The target is the Arf guanine nucleotide exchange factor SYT1 from Saccharomyces cerevisiae.

Target sequence: SRRSSSIVNALSSFVNLRSSSLSSSRQQHLQQQQQLQQKLDVSLEDLPPVPAPEFSDSCKDFLIKLAPYGKFIGIILTEKDDEFKKNCLNYLLTNCFEFKNDPLDIALRKLLMFLELPKETQQIDRLIMAFSFAYYKAQKSYSKKKGIECPWSNADQVYFIAFSLLMLHTDYFNPNNKSKMTKHDFVDLVHNDKYSGGNEIPMAVLTYFYENVTAK

Starting antibody Fv, with VH and VL each numbered sequentially: VH: QVQLQESGAGLVKPSETLSLTCGVAGGSFSGYYLSWIRQPPGKGLEWIGEIYHSGGVGYNPSLKSRVTISVDTSKSQFSLKLSSVTAADTAVYYCARGHIDYWSGYRPFDSWGQGTLVTVSS VL: DIQMTQSPSILSASVGDRVTITCRASQSISSWLAWYQQKPGKAPTLVIYKASLLESGVPSRFSGTESGTEFTLTISSLQPDDFATYYCQQYNSWPLTFGQGTKLEIK

This is the structural model for those sequences.
């Protein structure tokens, strides 16, 4: 898939732009998020063991079984590369979230308000991938209903921008990062990426996203 | 309907600072961005820079070292300062409004002031 | 900077003619291109945005198309009010840049 090579390379460039400080700061940030989660809230390990899906379960049936796990549902559904759980995640994001009227940064905030971000990179990738497909479908459907052009070329473009915004947020609000990514650096990095379609998004729009993500 | 009106001195001496104000009447800043564009007599259009309601700015790199754009939301005004002017800065200066709203689109300059000629005496 | 190259620089035409003005971007700008009309002594007015979308109040005889980095403004049947200078402008990347203009004159 075009998604896996181009987007991974673009995100690696984003990380490498800040390599000496960011590599250390990113590791410390992930550790701090883990520590804050333990202090502020119930962890997944404090809840009863997660039920396994039964052979006859629909996505809806399984999601009902997961309802008591609340914000941890995203972590549970992304734990492994599992086709059924992927389908359940897609069902959840399509039917239980309302994204059609939202700019991407607002939609991402809604997602993370209701679902806890996983700690592992592969789980984060699966969550943001599923979000991006659901978001793109909602935007395309809404645009068609309103008779306007969809602002996005495809779901992979949405994924690249969403992941870039998530990484920007993580970098910007890391208390150990003294050299935060500037607006100019972020906009140039994203806008100059031709493989993911970032170059098709105007600099003014990317500046809008930077300012919204970095505001508290 | 929004109306834009430029004001400021029409004559500026070389090496001094060109200073203009644009008043914005009949609308809000929400969802809009404000820009300065200039046109030397008999020539084409050159974008100087723009400012968003958030206070974020973007400047033409060719002018960035000499230009400052600012906004006073309490007065519904935004301003241009261009330092160290020369005869090459003689132009009609326009303020203009564009629109950035996710669903109604990103539109360029749909409203312009009438323009004001600023002459840099040589 | 993205350079916008218009052709022709001057276009002579008669009322009723179909006229076409082209604008080429030096690199991809997706569909983020506008067309403006400017009459002597007046500010420019927006005609087309997003390469092909008509601004409110603009007559339907105006249209815009795109192919790659080439953009076209067409007036299907020229009216007396249409004699003016036309500028294209990209708004994908800073600095925002204009074409040099096309003066549309009465023949």
């Amino acid at each position: 898939s075009r998604r896996s090579s181009s987007i991974v390379n673009a995100l690696s460039s984003f990380v490498n732009l800040r390599s000496s400080s960011l590599s250390s700061s990113r590791q410390q940030h992930l550790q701090q998020q883990q520590q804050l989660q333990q202090k502020l809230d119930v962890s997944l390990e404090d809840l009863p063991p997660v039920p396994a899906p039964e052979f006859s379960d629909s996505c809806k049936d399984f999601l009902i079984k997961l309802a008591p796990y609340g914000k941890f549902i995203g972590i549970i559904l992304t734990e492994k590369d599992d086709e059924f759980k992927k389908n359940c995640l897609n069902y959840l994001l399509t039917n239980c979230f309302e994204f059609k009227n939202d700019p991407l940064d607002i939609a991402l905030r809604k997602l993370l308000m209701f679902l806890e971000l996983p700690k592992e990179t592969q789980q984060i990738d699966r969550l943001i991938m599923a979000f991006s497909f659901a978001y793109y479908k909602a935007q395309k459907s809404y645009s068609k209903k309103k008779g306007i052009e969809c602002p996005w070329s495809n779901a992979d473009q949405v994924y690249f921008i969403a992941f870039s915004l998530l990484m920007l947020h993580t970098d910007y609000f890391n208390p150990n990062n003294k050299s935060k990514m500037t607006k100019h650096d972020f906009v140039d990095l994203v806008h100059n990426d031709k493989y993911s379609g970032g170059n098709e998004i105007p600099m003014a729009v990317l500046t809008y996203f930077y300012e919204n993500v970095t505001a508290k | 309907q929004v109306q834009l009106q430029e004001s400021g001195a029409g004559l500026v001496k070389p090496s001094e600072t060109l200073s203009l104000t644009c008043g914005v009447a009949g609308g809000s800043f929400s969802g809009y961005y404000l820009s300065w564009i200039r046109q030397p007599p008999g020539k084409g259009l050159e974008w100087i820079g723009e400012i968003y309601h958030s206070g974020g700015v973007g400047y033409n790199p060719s002018l960035k070292s000499r230009v400052t754009i600012s906004v006073d939301t309490s007065k519904s005004q935004f301003s241009l300062k261009l330092s160290s002017v020369t005869a090459a800065d003689t132009a009609v200066y326009y303020c203009a409004r564009g629109h950035i709203d996710y669903w109604s689109g990103y539109r360029p300059f749909d409203s312009w002031g009438q323009g004001t000629l600023v002459t840099v005496s040589s | 900077d993205i350079q916008m190259t218009q052709s022709p620089s001057i276009l002579s035409a008669s009322v009723g003619d179909r006229v076409t003005i082209t604008c080429r971007a030096s690199q991809s700008i997706s569909s983020w291109l506008a067309w403006y009309q400017q009459k002597p002594g007046k500010a420019p007015t927006l005609v087309i945005y997003k390469a092909s979308l008509l601004e409110s109040g603009v007559p339907s005889r105006f249209s815009g198309t795109e192919s790659g980095t080439e953009f076209t403004l067409t007036i299907s049947s020229l009216q007396p009010d249409d004699f003016a200078t036309y500028y294209c402008q990209q708004y994908n990347s800073w600095p925002l840049t204009f074409g040099q203009g096309t003066k549309l004159e009465i023949k």

All structures and outcomes described here are predictions from a model, and none has been checked by experiment.

## Mutant 1: VL Leu53

Asparagine in place of VL Leu53 leaves the score about level with the starting design, which remains the parent. Neither side chain holds a steady contact with the target from this CDR-L2 position. Some CDR-H3 contacts shift, and VH Tyr102 loses its hydrogen bond to target Trp152, with no clear net effect.

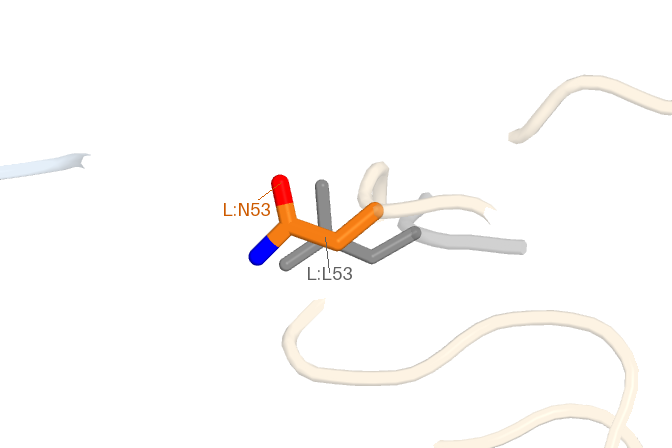
Asparagine in place of VL Leu53, with the old side chain gray and the new one orange; target residues, otherwise blue, are too distant to appear. Throughout, dashed lines are the polar contacts of just the one model drawn; some don't hold up in repeat predictions, and the text doesn't count them.

## Mutant 2: VL Leu53

Lysine in place of VL Leu53 is predicted to stabilize the complex. It forms a salt bridge with target Glu149, which already pairs with VL Lys50, and VH Tyr106 gains contact with target Val205. Length and positive charge probably let lysine engage a carboxylate that leucine and asparagine leave alone. This mutant becomes the parent.

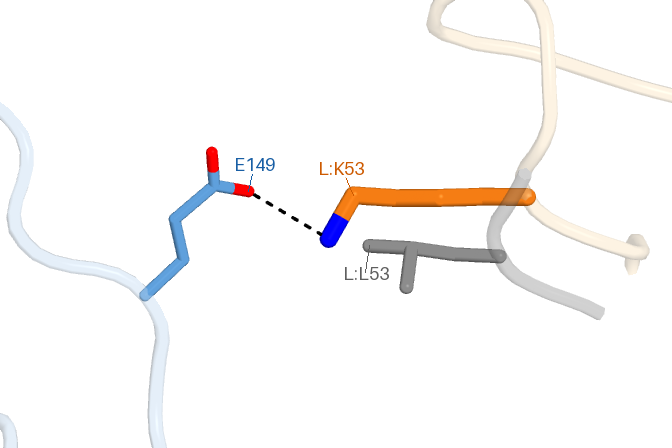
Lysine in place of VL Leu53, shown with target Glu149.

## Mutant 3: VH Val57 and Ile100

With threonine in place of VH Val57 and tyrosine in place of VH Ile100, the design is superior by the score. In CDR-H2, valine only grazes target Lys183, whereas threonine makes a backbone hydrogen bond to it. In CDR-H3, tyrosine keeps isoleucine's packing against target Val205 and Tyr208, a hydrophobic patch suited to a ring, but gives up Ala204. Both substitutions are carried forward, and their contributions cannot be separated.

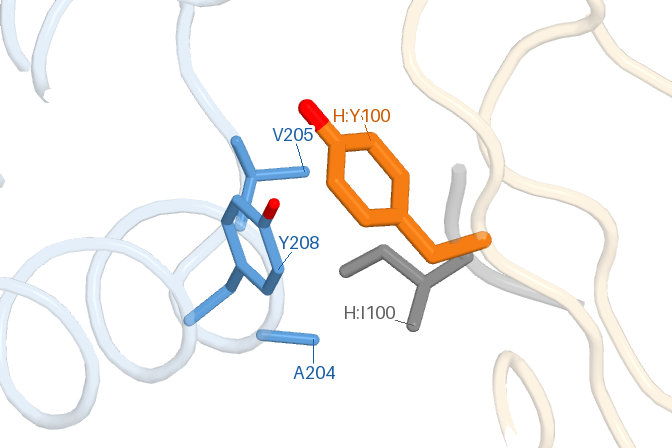
Tyrosine in place of VH Ile100, with target Ala204, Val205 and Tyr208.

## Mutant 4: VH Gly56

The mutant with asparagine in place of VH Gly56 is predicted to bind more weakly. Glycine scarcely reaches target Lys183 and Glu211, while asparagine rests against the first and hydrogen-bonds to the second. However, the VL Lys53 salt bridge disappears, as does the packing of VH Tyr52 against target Ala204 and of VL Ser93 against target Met203. Accommodating the amide may shift the antibody enough to outweigh the local gain. The parent is retained.

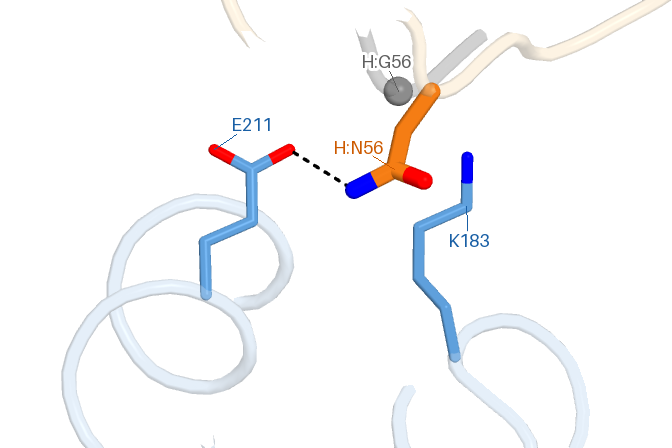
Asparagine in place of VH Gly56, beside target Lys183 and Glu211.

## Mutant 5: VL Trp94

Methionine in place of VL Trp94 is far inferior by the score and is dropped. In the parent, this CDR-L3 tryptophan lies against target Met203. The mutant cannot be placed reliably on the target, so its contacts are unknown. A thin, flexible side chain may be unable to replace the broad indole surface, even though both are hydrophobic.

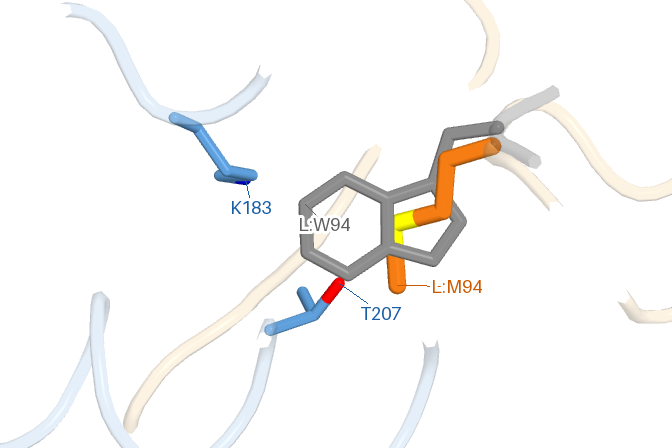
Methionine in place of VL Trp94, with the parent overlaid on the new pose and target Lys183 and Thr207 drawn.

## Mutant 6: VH Gly56

Threonine in place of VH Gly56 makes little difference to the score, so the parent stands. Like asparagine, it touches target Lys183 and hydrogen-bonds to Glu211, but without the losses elsewhere. VL Asn92 also gains a backbone hydrogen bond with target His191. The contacts do not explain why these additions bring no benefit.

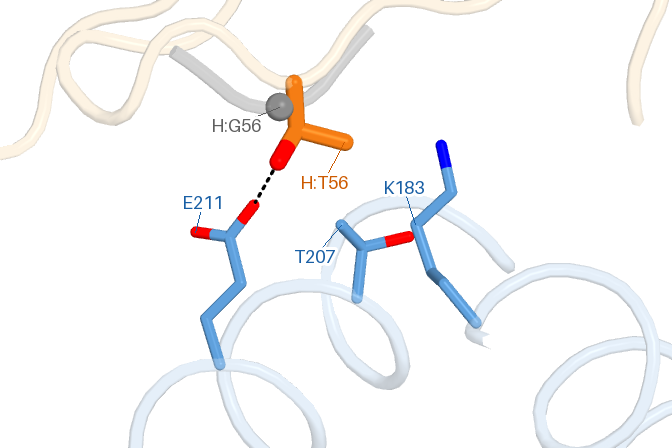
Threonine in place of VH Gly56, with target Lys183, Thr207 and Glu211.

## Mutant 7: VL Asn92

Aspartate in place of VL Asn92 is predicted to destabilize the complex severely. The parent's asparagine hydrogen-bonds to the backbone of target Asn199, and its own backbone pairs with that of target Met203. No dependable arrangement emerges for the mutant. Aspartate has a similar shape, but its side chain cannot donate a hydrogen bond and would put negative charge near target Glu200. Either could account for the result, and asparagine stays.

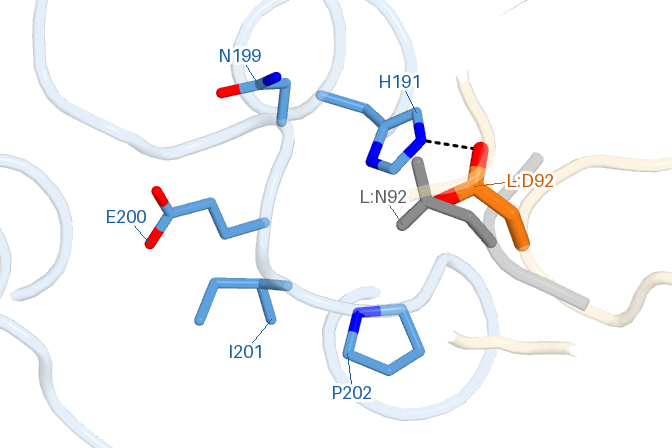
Aspartate in place of VL Asn92, with target His191 and Asn199 through Pro202.

## Mutant 8: VH Gly56

Serine in place of VH Gly56 gives a design predicted to bind more tightly, and it becomes the parent. Serine hydrogen-bonds to both target Lys183 and Glu211, which glycine only brushes, and nothing is lost elsewhere. A hydroxyl can both donate and accept, which suits these opposite charges. Threonine also has one, so serine's smaller size probably lets it settle where it serves both partners.

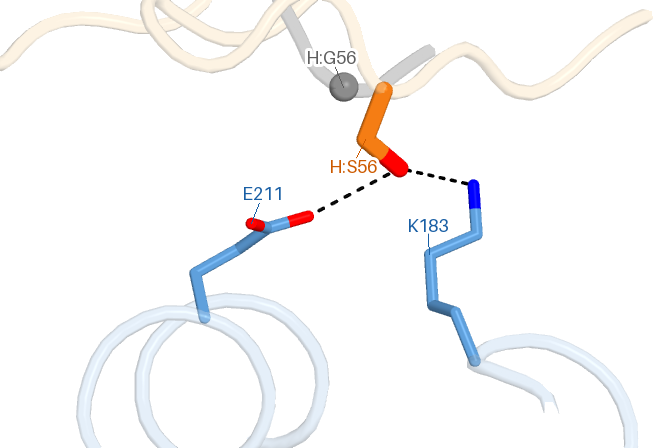
Serine in place of VH Gly56, shown with target Lys183 and Glu211.

## Mutant 9: VH Tyr33

With lysine in place of VH Tyr33, the mutant is markedly inferior by the score and is set aside. This CDR-H1 tyrosine has no persistent target contact in the parent, and the mutant's placement is uncertain, so direct contacts offer no explanation. The ring may support neighbouring loops, or a charge may be poorly tolerated here.

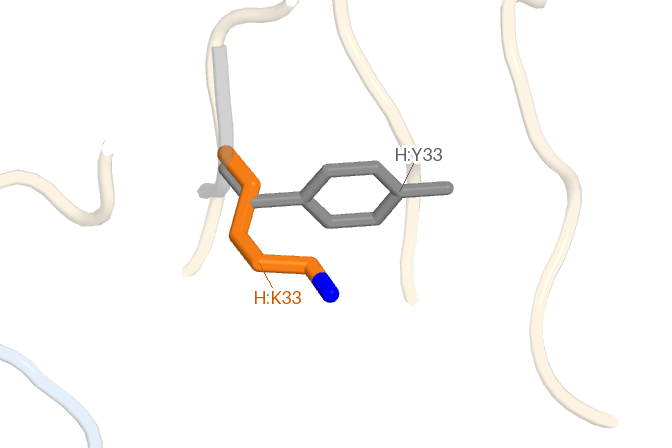
Lysine in place of VH Tyr33, with the parent superimposed on the new pose and no target residue near enough to draw.

## Mutant 10: VH Trp103

Serine in place of VH Trp103 is predicted to destabilize the complex greatly. From CDR-H3, the tryptophan spans target Gln139, Tyr142 and Ser143 on a helix and Ile148 and Pro151 in the following loop. With serine, the model finds no convincing binding mode, plausibly because so small a side chain leaves most of that surface uncovered. Tryptophan is kept.

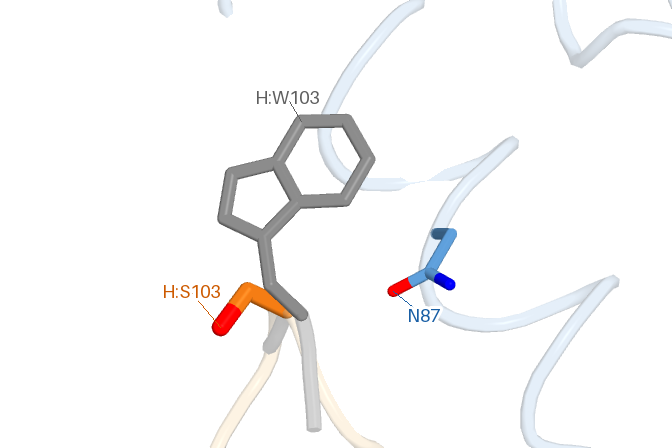
Serine in place of VH Trp103, with the parent overlaid on the new pose and target Asn87 drawn.

## Mutant 11: VH Gly58

Tryptophan in place of VH Gly58 scores on a par with the parent and is not adopted. Where glycine hardly meets target Lys183, the indole covers Lys183, His184 and Val187. VL Trp94 gains contact with target Ala204, while VH Tyr52 loses target Thr207. The cost of fitting a large ring may offset the extra packing.

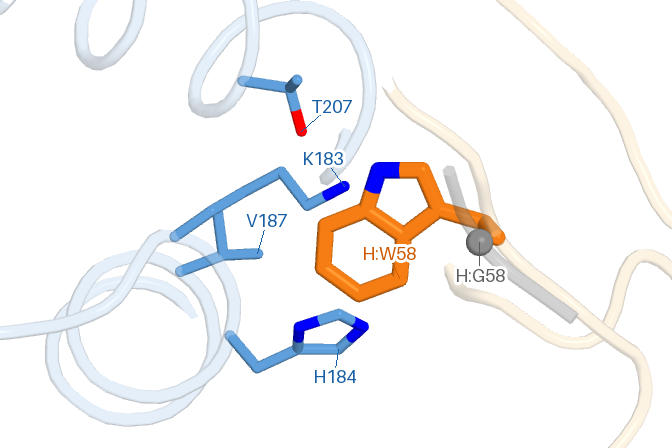
Tryptophan in place of VH Gly58, with target Lys183, His184, Val187 and Thr207.

## Mutant 12: VH Gly58

Threonine in place of VH Gly58 is superior by the score and is carried forward. It turns a glancing contact with target Lys183 into a hydrogen bond. VH Tyr33 now lies against target Ala204 and bonds to its backbone, and VH Tyr52 meets target Glu211, although VL Ser30 leaves target Glu200. A compact polar residue appears to suit this site better than bulk, perhaps partly by helping the nearby tyrosines settle.

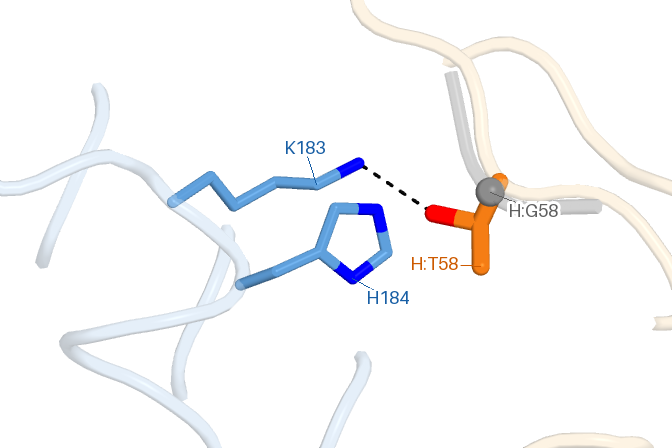
Threonine in place of VH Gly58, beside target Lys183 and His184.

## Mutant 13: VH Tyr52 and Tyr102

Combining asparagine in place of VH Tyr52 with leucine in place of VH Tyr102 yields a mutant predicted to bind far more weakly. In the parent, VH Tyr52 leans on target Glu211. VH Tyr102 sits among target Pro103, Gln139, Pro151 and Trp152, hydrogen-bonding to Tyr135, Gln139 and Trp152. Leucine's side chain cannot make such bonds, but the mutant's geometry is unreliable and neither substitution is tested alone, so the blame cannot be assigned. Both are dropped.

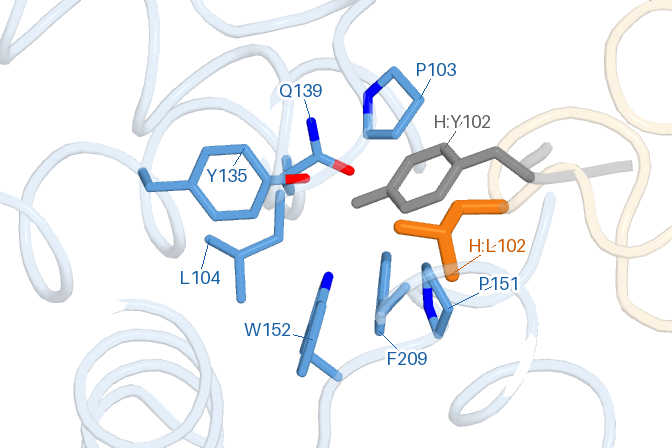
Leucine in place of VH Tyr102, with target residues including Tyr135, Gln139, Pro151 and Trp152.

## Mutant 14: VH Thr57 and Tyr106

Glutamate in place of VH Thr57, together with phenylalanine in place of VH Tyr106, leaves predicted binding essentially unchanged. The backbone hydrogen bond to target Lys183 survives, and phenylalanine covers target Pro202, Ala204 and Val205 as tyrosine does. This suggests that the backbone matters most at VH 57 and the ring at VH 106, though opposing effects could be cancelling. The parent stays.

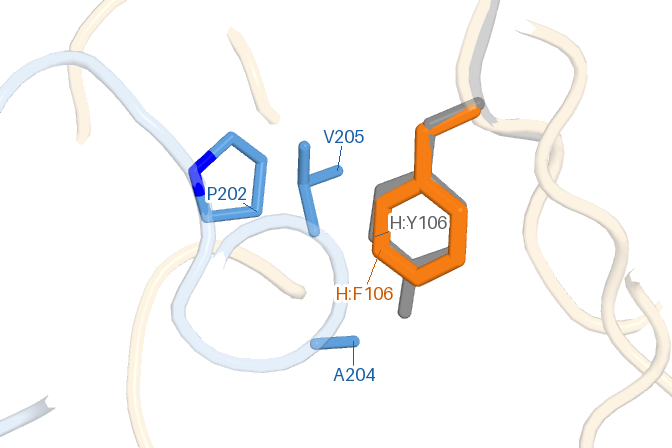
Phenylalanine in place of VH Tyr106, with target Pro202, Ala204 and Val205.

## Mutant 15: VH Ser54

By the score, asparagine in place of VH Ser54 is inferior, and serine is retained. Both residues hydrogen-bond to target Glu211. In the mutant, however, VH Tyr52 parts from that glutamate and VL Trp94 from target Lys183 and His184, while VL Ser30 regains target Glu200. The longer side chain may preserve its own bond by displacing its neighbours.

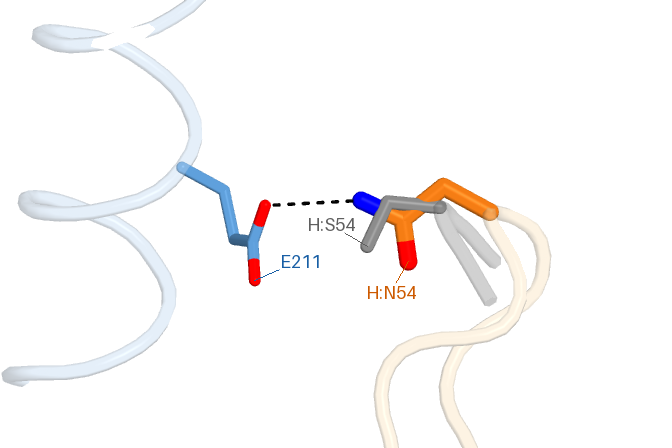
Asparagine in place of VH Ser54, shown with target Glu211.

## What the predictions favor

Mutant 12 is the best design overall, far superior to the start by the score. It carries VL Lys53 and VH Ser56, Thr57, Thr58 and Tyr100, and its interface is modelled with confidence.

Final sequence: VH: QVQLQESGAGLVKPSETLSLTCGVAGGSFSGYYLSWIRQPPGKGLEWIGEIYHSGSTTYNPSLKSRVTISVDTSKSQFSLKLSSVTAADTAVYYCARGHYDYWSGYRPFDSWGQGTLVTVSS VL: DIQMTQSPSILSASVGDRVTITCRASQSISSWLAWYQQKPGKAPTLVIYKASKLESGVPSRFSGTESGTEFTLTISSLQPDDFATYYCQQYNSWPLTFGQGTKLEIK

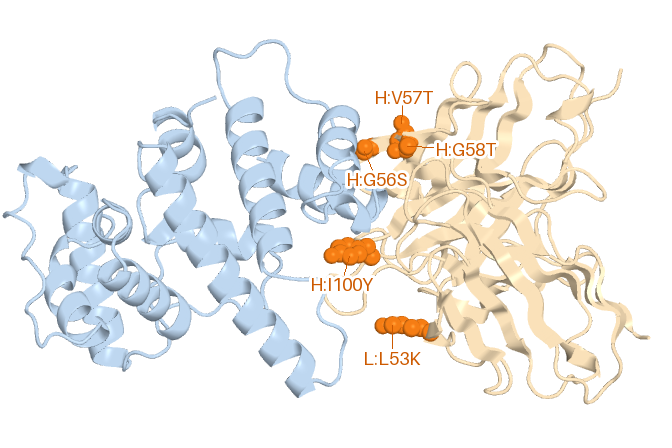
The whole final complex, with the target pale blue, the antibody pale orange and side chains that differ from the start as orange spheres.

The predictions favor aromatic side chains across much of this site. VH Tyr102 and Trp103 cover the surface around target Gln139 and Pro151, with the tyrosine adding hydrogen bonds. VH Tyr33, Tyr100 and Tyr106 and VL Trp32 and Trp94 line the target stretch from Pro202 to Tyr208. Phenylalanine appears acceptable at VH 106.

Around these rings, the model prefers closely matched polar partners: lysines at VL 50 and 53 for target Glu149, a neutral amide at VL 92 for target His191 and the Asn199 backbone, and small hydroxyl residues at VH 54, 56 and 58 for target Lys183 and Glu211.

The changes to avoid, on these predictions, are shrinking VH Trp103 or VL Trp94, removing the rings at VH 52 and 102 together, lysine at VH 33, aspartate at VL 92, and asparagine at VH 54 or 56. In CDR-H2, a compact side chain that adds a hydrogen bond without unsettling its neighbours is favored over a larger one that simply touches more of the target.